The target is a ClpX-type ZB domain-containing protein from Planctomycetota.

Target sequence: MFRPGTDEVNVQYEDVLCNFCHQPWDPDDPSRPLIEGHHGSHLCGECLSLAYQAIVHEGQNLRVEGLPCSMCLEQRDDECWRSAEFPDVCLCRRCIKQGATALEKDKEYTWKRPVSANAPASAPAIDHDEESDDDSDSCSV

Starting antibody Fv, its heavy (H:) and light (L:) chains each numbered sequentially: VH: QVQLVQSGAEVKKPGASVKVSCKAFGYNFEYGIMHWVRQAPGQGLEWVGWIFPYNGNPNYAQKFQGRVTMTRDTSISTAYMELSRLRSDDTAVYYCARTIGEPPPLMIWGQGTMVTVSS VL: DIQMTQSPSSVSASVGDRVTIACRASESIGDFLNWYQQRPGKAPQLLIYAASKLQSGVPSRFSGSGSGTDFTLTINSLQPEDFATYYCQQYLRIPSTFGGGTKLEIK

A model of the two together, with the target as the first chain:
Amino acid sequence: MFRPGTDEVNVQYEDVLCNFCHQPWDPDDPSRPLIEGHHGSHLCGECLSLAYQAIVHEGQNLRVEGLPCSMCLEQRDDECWRSAEFPDVCLCRRCIKQGATALEKDKEYTWKRPVSANAPASAPAIDHDEESDDDSDSCSV
Amino acid sequence: QVQLVQSGAEVKKPGASVKVSCKAFGYNFEYGIMHWVRQAPGQGLEWVGWIFPYNGNPNYAQKFQGRVTMTRDTSISTAYMELSRLRSDDTAVYYCARTIGEPPPLMIWGQGTMVTVSS
Amino acid sequence: DIQMTQSPSSVSASVGDRVTIACRASESIGDFLNWYQQRPGKAPQLLIYAASKLQSGVPSRFSGSGSGTDFTLTINSLQPEDFATYYCQQYLRIPSTFGGGTKLEIK
Repeated sequence: MFRPGTDEVNVQYEDVLCNFCHQPWDPDDPSRPLIEGHHGSHLCGECLSLAYQAIVHEGQNLRVEGLPCSMCLEQRDDECWRSAEFPDVCLCRRCIKQGATALEKDKEYTWKRPVSANAPASAPAIDHDEESDDDSDSCSV
Repeated sequence: QVQLVQSGAEVKKPGASVKVSCKAFGYNFEYGIMHWVRQAPGQGLEWVGWIFPYNGNPNYAQKFQGRVTMTRDTSISTAYMELSRLRSDDTAVYYCARTIGEPPPLMIWGQGTMVTVSS
Repeated sequence: DIQMTQSPSSVSASVGDRVTIACRASESIGDFLNWYQQRPGKAPQLLIYAASKLQSGVPSRFSGSGSGTDFTLTINSLQPEDFATYYCQQYLRIPSTFGGGTKLEIK
């Protein structure tokens, strides 16, 4: 999202906000990238890490009927993450996994997929977000 | 500058219907959930439901299922709540309210619409 | 539905007092809790969101604490404008539900 009052012809980096925490994009921080979704929505690496931990590792589900995923604008039966600070935005499990895969493949970022607290240190992430069909559906990002 | 402006007070007989409007100013109407909350005289707050104006999808509290309909007109930034088969215990002030996705979260309430149901 | 139990239902206090209002959820709601102030004849106004975060423009004498099922609103050094009714609200699950309210009256 853009900061309220932003001139869309002259958008600055600090005017680009994560929809889920409203913190501005810092293009000089490779550990906290931004992913663009539909209609100019944005998801930062910090919120992606929180959502991944909550949905994928802890099995939470904060899905609300009638509230579509802010990144893909789809409303499926997937588990969804929500921030208590901005409860009218949500992030579906498919977009979480797709976003994690996209960021790990980008060599310019240092962002890493969260690991379960008790997972073996020698293994890659347990969830296979690659092209395997173990989770069949994906949200657009 | 940011506000929600509701339609005026209404007096209805039991069995009638009422439609309350809520016009939004100063915000992007489509991308914020509109909540409806009521308060009977001398009583607490009760959530009636919500609508997401982007797609028009509502969610209703089970108590109101079958009697409430929430709609919107995005061209005039207006949400509507219609309650049918009115009873005397539907007498309340009806509020529209929304959380704005701007920092920090901003909760905006309309001024309220008094609906009185009496014989 | 998640039931929200608020206590006390009313309290009498003086300007300068410290007041604590409790809110309990029937199941864990994490930090998905708001506090509202409602003055007579007015719409409610948000004070605290996400259990503990102050809404913009709210005086620092208001504070919220708790997570899960037990939550507290504290008002330090009451002012004349603080005499109102206070409501908690869970917004984790639909239907969103409110506590019964706490009326804060001047002694």

All structures and binding effects described here are computed predictions, not experimental measurements.

## Round 1

What does H:P103L do in CDR-H3?

Prediction: The change is predicted to be strongly beneficial, and it enters the parent sequence. Proline and leucine both rest against target H22, so no new partner accounts for the gain. Leucine's longer hydrophobic side chain may fit this surface better, or removing the proline ring may let the loop relax.

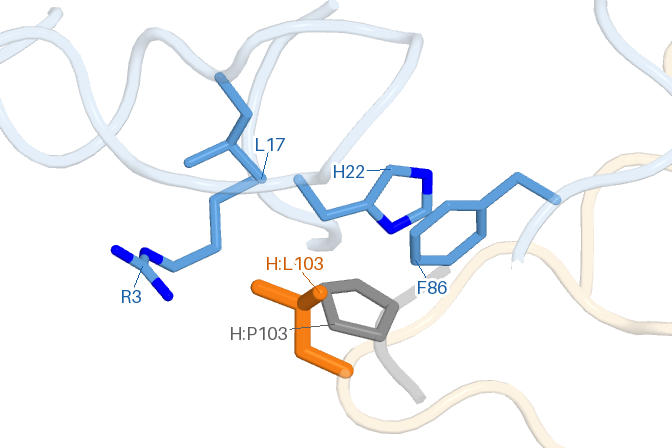
H:P103L is shown with the old side chain in gray, the new one in orange, and target R3, L17, H22 and F86 in blue. Throughout, dashed lines are the polar contacts of just the one model drawn; the text follows the consensus of the predictions, so the two can differ.

## Round 2

What happens when L:D31L replaces an acidic residue of CDR-L1 with a hydrophobic one?

Prediction: The effect is predicted to be neutral, so the parent sequence stands. Aspartate and leucine each only graze target A84, which suggests that the charge here matters little.

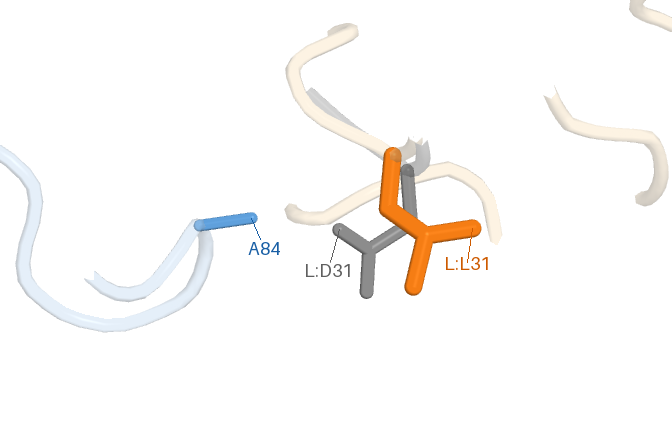
L:D31L is shown beside target A84.

## Round 3

How does the neighboring CDR-L1 position respond to L:F32M?

Prediction: Methionine is predicted to be strongly deleterious and is not kept. The phenylalanine lies against target L62, R82, S83 and A84, whereas the variant cannot be placed reliably on the target. Methionine is also hydrophobic, but its flexible chain probably cannot stand in for a broad, flat ring.

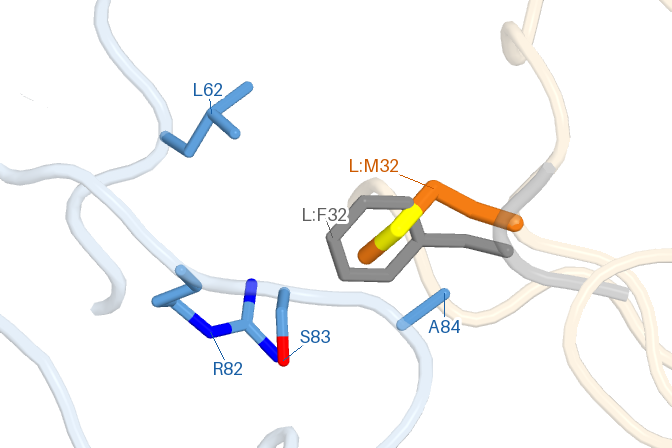
L:F32M is laid onto the parent's pose, with target L62, R82, S83 and A84.

## Round 4

What is the effect of isoleucine in CDR-L1, as L:D31I?

Prediction: This change is predicted to be strongly deleterious, and aspartate stays. The contacts do not explain it: isoleucine meets target A84 more fully, and L:L92 gains contact with target L62. Since leucine is tolerated here, isoleucine's branching next to the backbone may be what strains the loop.

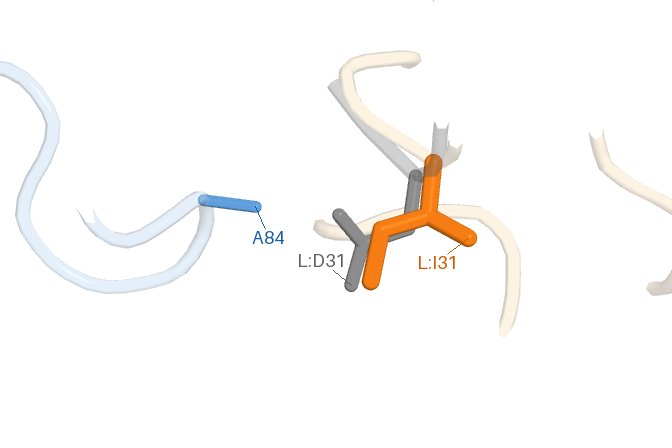
L:D31I is shown next to target A84.

## Round 5

What follows from shortening a CDR-L3 side chain with L:L92A?

Prediction: The shorter residue is predicted to be deleterious and is set aside. The hydrogen bond to target R82 survives, as it comes from the binder's backbone. Leucine also reaches target L62 in some models, including that of the starting design, so alanine may give up an intermittent hydrophobic contact.

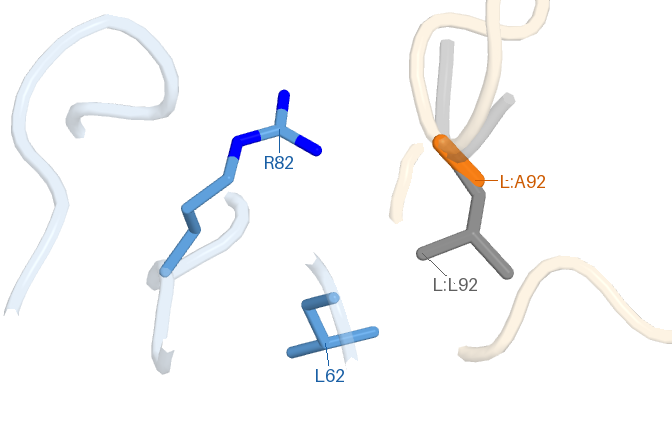
L:L92A is shown with target L62 and R82.

## Round 6

How does a small polar residue fare in CDR-L1, with L:F32S?

Prediction: Serine is predicted to be strongly deleterious, leaving the parent sequence as it is. No dependable binding arrangement emerges for this variant. Serine is presumably far too small to cover target L62, R82, S83 and A84 as the ring does.

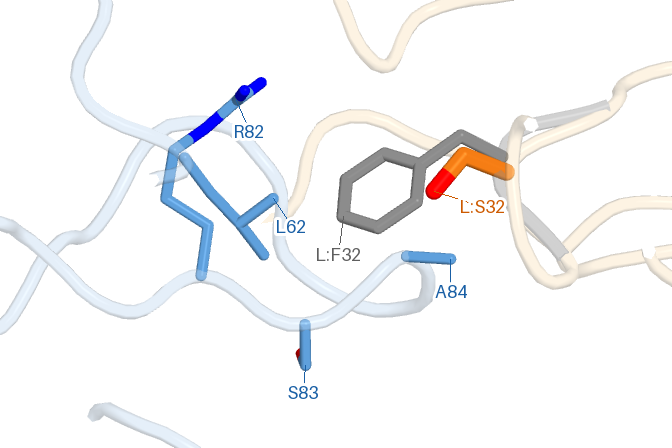
L:F32S is superimposed on the parent's pose, among target L62, R82, S83 and A84.

## Round 7

What does H:F52M do in CDR-H2?

Prediction: The swap is predicted to be strongly deleterious and is dropped. Phenylalanine sits against target P68, while with methionine the antibody's placement becomes uncertain. Aromatic rings often stack well on proline, and losing that pairing is a plausible cause.

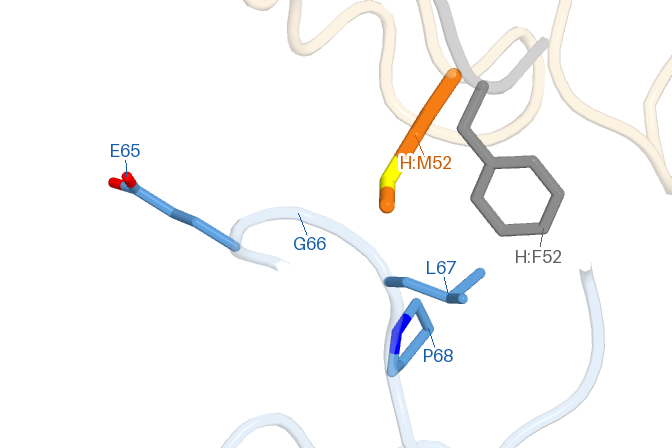
H:F52M is laid onto the parent's pose, near target E65, G66, L67 and P68.

## Round 8

What comes of introducing a negative charge into CDR-H1 with H:Y31D?

Prediction: Aspartate is predicted to be beneficial, and it joins H:P103L in the parent sequence. Although the tyrosine touches target H39 in the starting design, it has no consistent partner in the parent, and neither does aspartate. Elsewhere, H:L103 gains contact with target F86, so the benefit may be indirect, through a shift in how the loops sit.

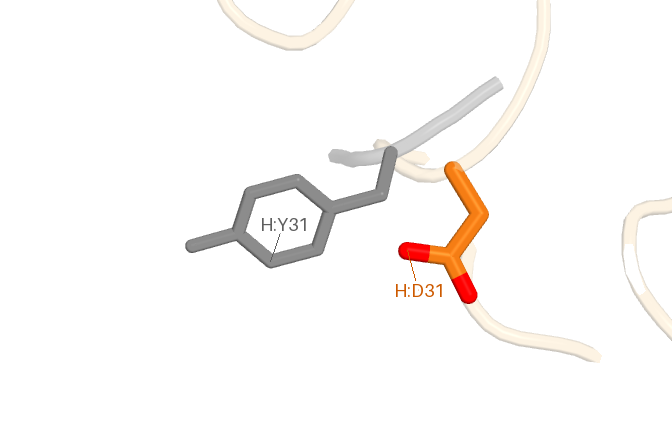
H:Y31D is shown with no target residue near enough to draw.

## Round 9

How does an aromatic ring in CDR-L3, from L:L92F, affect the design?

Prediction: It is predicted to be deleterious, so leucine remains. Both residues contact target L62 and form a backbone hydrogen bond to target R82, but neighboring L:R93 loses its hydrogen bond to the backbone of target N61. The bulkier ring may nudge the loop aside. Together with the alanine result, this suggests that leucine is about the size this position accommodates.

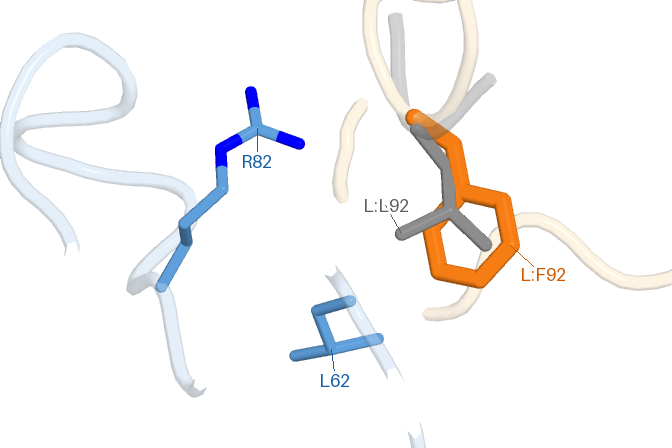
L:L92F is shown alongside target L62 and R82.

## Round 10

What happens with leucine in CDR-L1, as L:F32L?

Prediction: This change is predicted to be strongly deleterious and is not carried forward. The ring's contacts with target L62, R82, S83 and A84 give way to a complex that cannot be modelled with confidence. With methionine, serine and leucine all faring badly, the position seems to need aromatic size and shape beyond mere hydrophobicity.

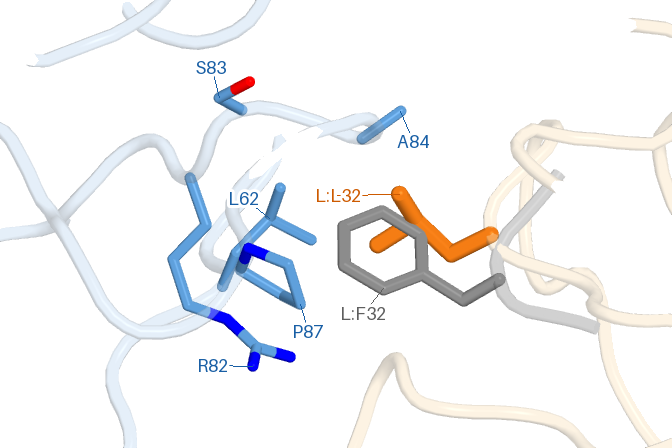
L:F32L is shown with target L62, R82, S83, A84 and P87.

## Round 11

What is the effect of H:N55H in CDR-H2?

Prediction: Histidine is predicted to be neutral, and the parent sequence keeps asparagine. The new ring settles against target P68, which asparagine only brushes. That may add little because H:F52 already engages the same proline.

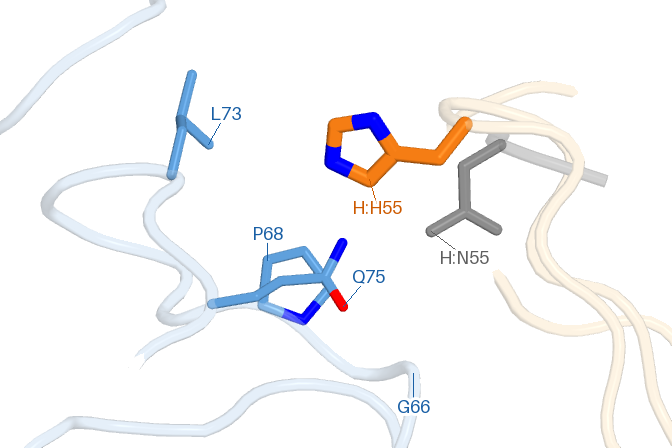
H:N55H is shown near target G66, P68, L73 and Q75.

## Round 12

How does CDR-L2 respond to L:K53H?

Prediction: The exchange is predicted to be neutral and is not adopted. Lysine lies along target E85 and forms a salt bridge with it, while histidine keeps the contact and offers a hydrogen bond instead. H:L103 also loses touch with target F86. One polar interaction appears to serve about as well as the other.

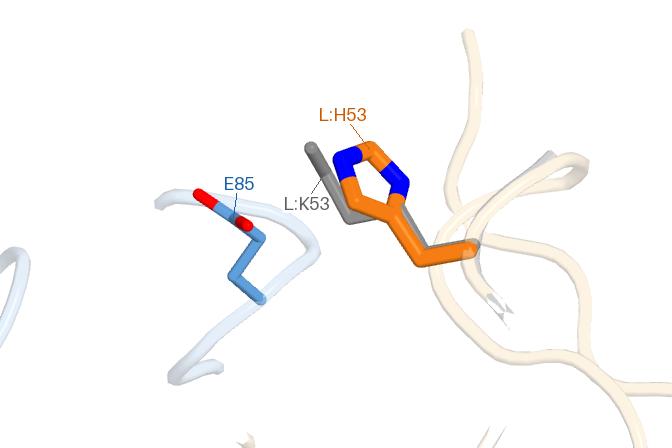
L:K53H is shown beside target E85.

## Round 13

What about tyrosine at the same position, L:K53Y?

Prediction: This too is predicted to be neutral, so lysine stays. Tyrosine rests against target E85 without a salt bridge. Meanwhile the backbone of H:E102 gains a hydrogen bond to target H22, and H:L103 loses its contact with target F86. These shifts may cancel, or the salt bridge may simply contribute little.

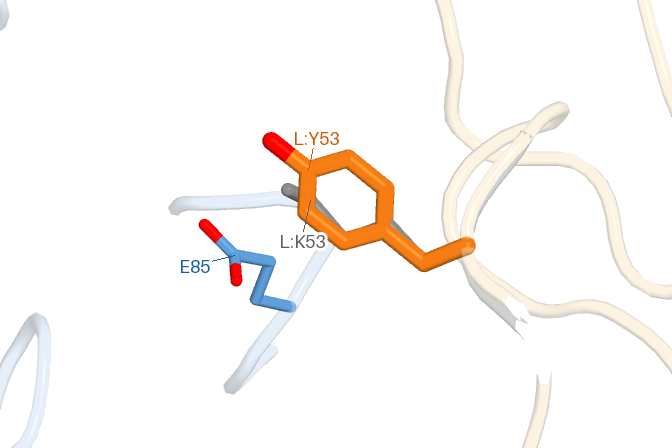
L:K53Y is shown with target E85.

## Round 14

What does replacing a CDR-H2 proline do, in H:P58T?

Prediction: Threonine is predicted to be beneficial and is taken into the parent sequence. Neither residue makes a lasting contact with the target. However, H:W50 and H:N57 now both touch target G66, and H:N57 forms a hydrogen bond to its backbone. Removing proline's constraint probably lets CDR-H2 settle more closely onto this target loop.

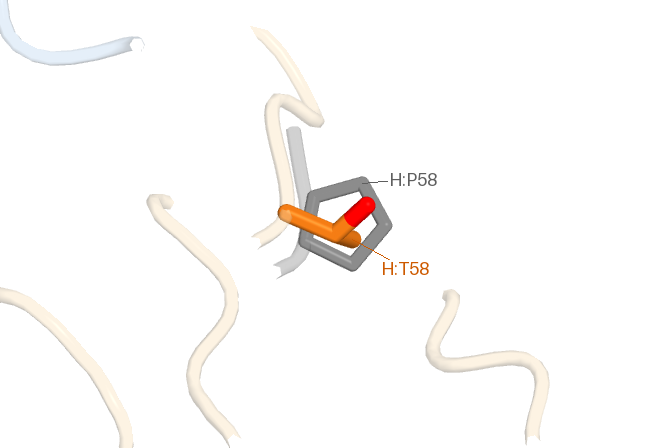
H:P58T is shown with no target residue close enough to include.

## What this target wants from a binder

The best design overall carries H:Y31D/H:P58T/H:P103L, a combination predicted to be strongly beneficial relative to the start.

Final sequence: VH: QVQLVQSGAEVKKPGASVKVSCKAFGYNFEDGIMHWVRQAPGQGLEWVGWIFPYNGNTNYAQKFQGRVTMTRDTSISTAYMELSRLRSDDTAVYYCARTIGELPPLMIWGQGTMVTVSS VL: DIQMTQSPSSVSASVGDRVTIACRASESIGDFLNWYQQRPGKAPQLLIYAASKLQSGVPSRFSGSGSGTDFTLTINSLQPEDFATYYCQQYLRIPSTFGGGTKLEIK

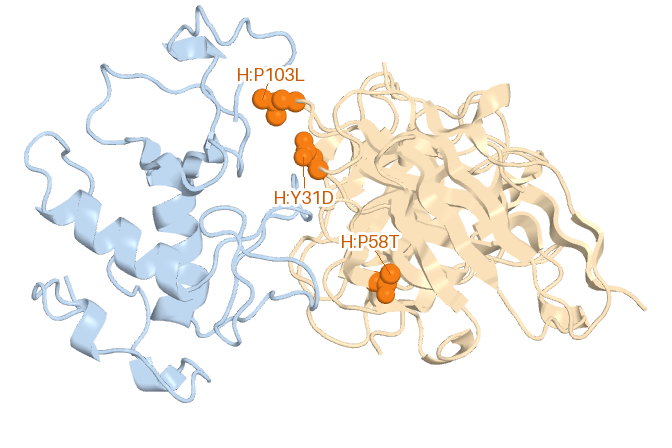
The whole final complex is shown with the target in pale blue, the binder in pale orange, and the side chains that differ from the start as orange spheres.

The confidently modelled interface rests on target loops. L:F32 and L:Y91 cover the region around target R82 and A84, while L:Y49 and L:K53 meet target E85, H:P105 meets target F86, and H:I33 meets target D88. CDR-L3 and CDR-H2 follow the target from N61 to P68, combining hydrophobic contacts with hydrogen bonds from L:R93, H:N57 and H:N59 to its backbone. H:G101 and H:L103 engage target H22. Many of these positions are never varied, so their importance is inferred from contacts alone.

The predictions favor phenylalanine's aromatic ring at L:32 and H:52, and the medium-sized hydrophobic leucine at H:103 and L:92. They also favor aspartate at H:31 and threonine at H:58, both of which appear to act indirectly. L:53 accepts lysine, histidine or tyrosine, and H:55 accepts asparagine or histidine.

They argue against trading either phenylalanine for a non-aromatic residue, shrinking or enlarging L:L92, and placing isoleucine at L:31. Added contact alone does not ensure better predicted binding, and a residue that does not touch the target can still matter, probably by shaping a loop that does.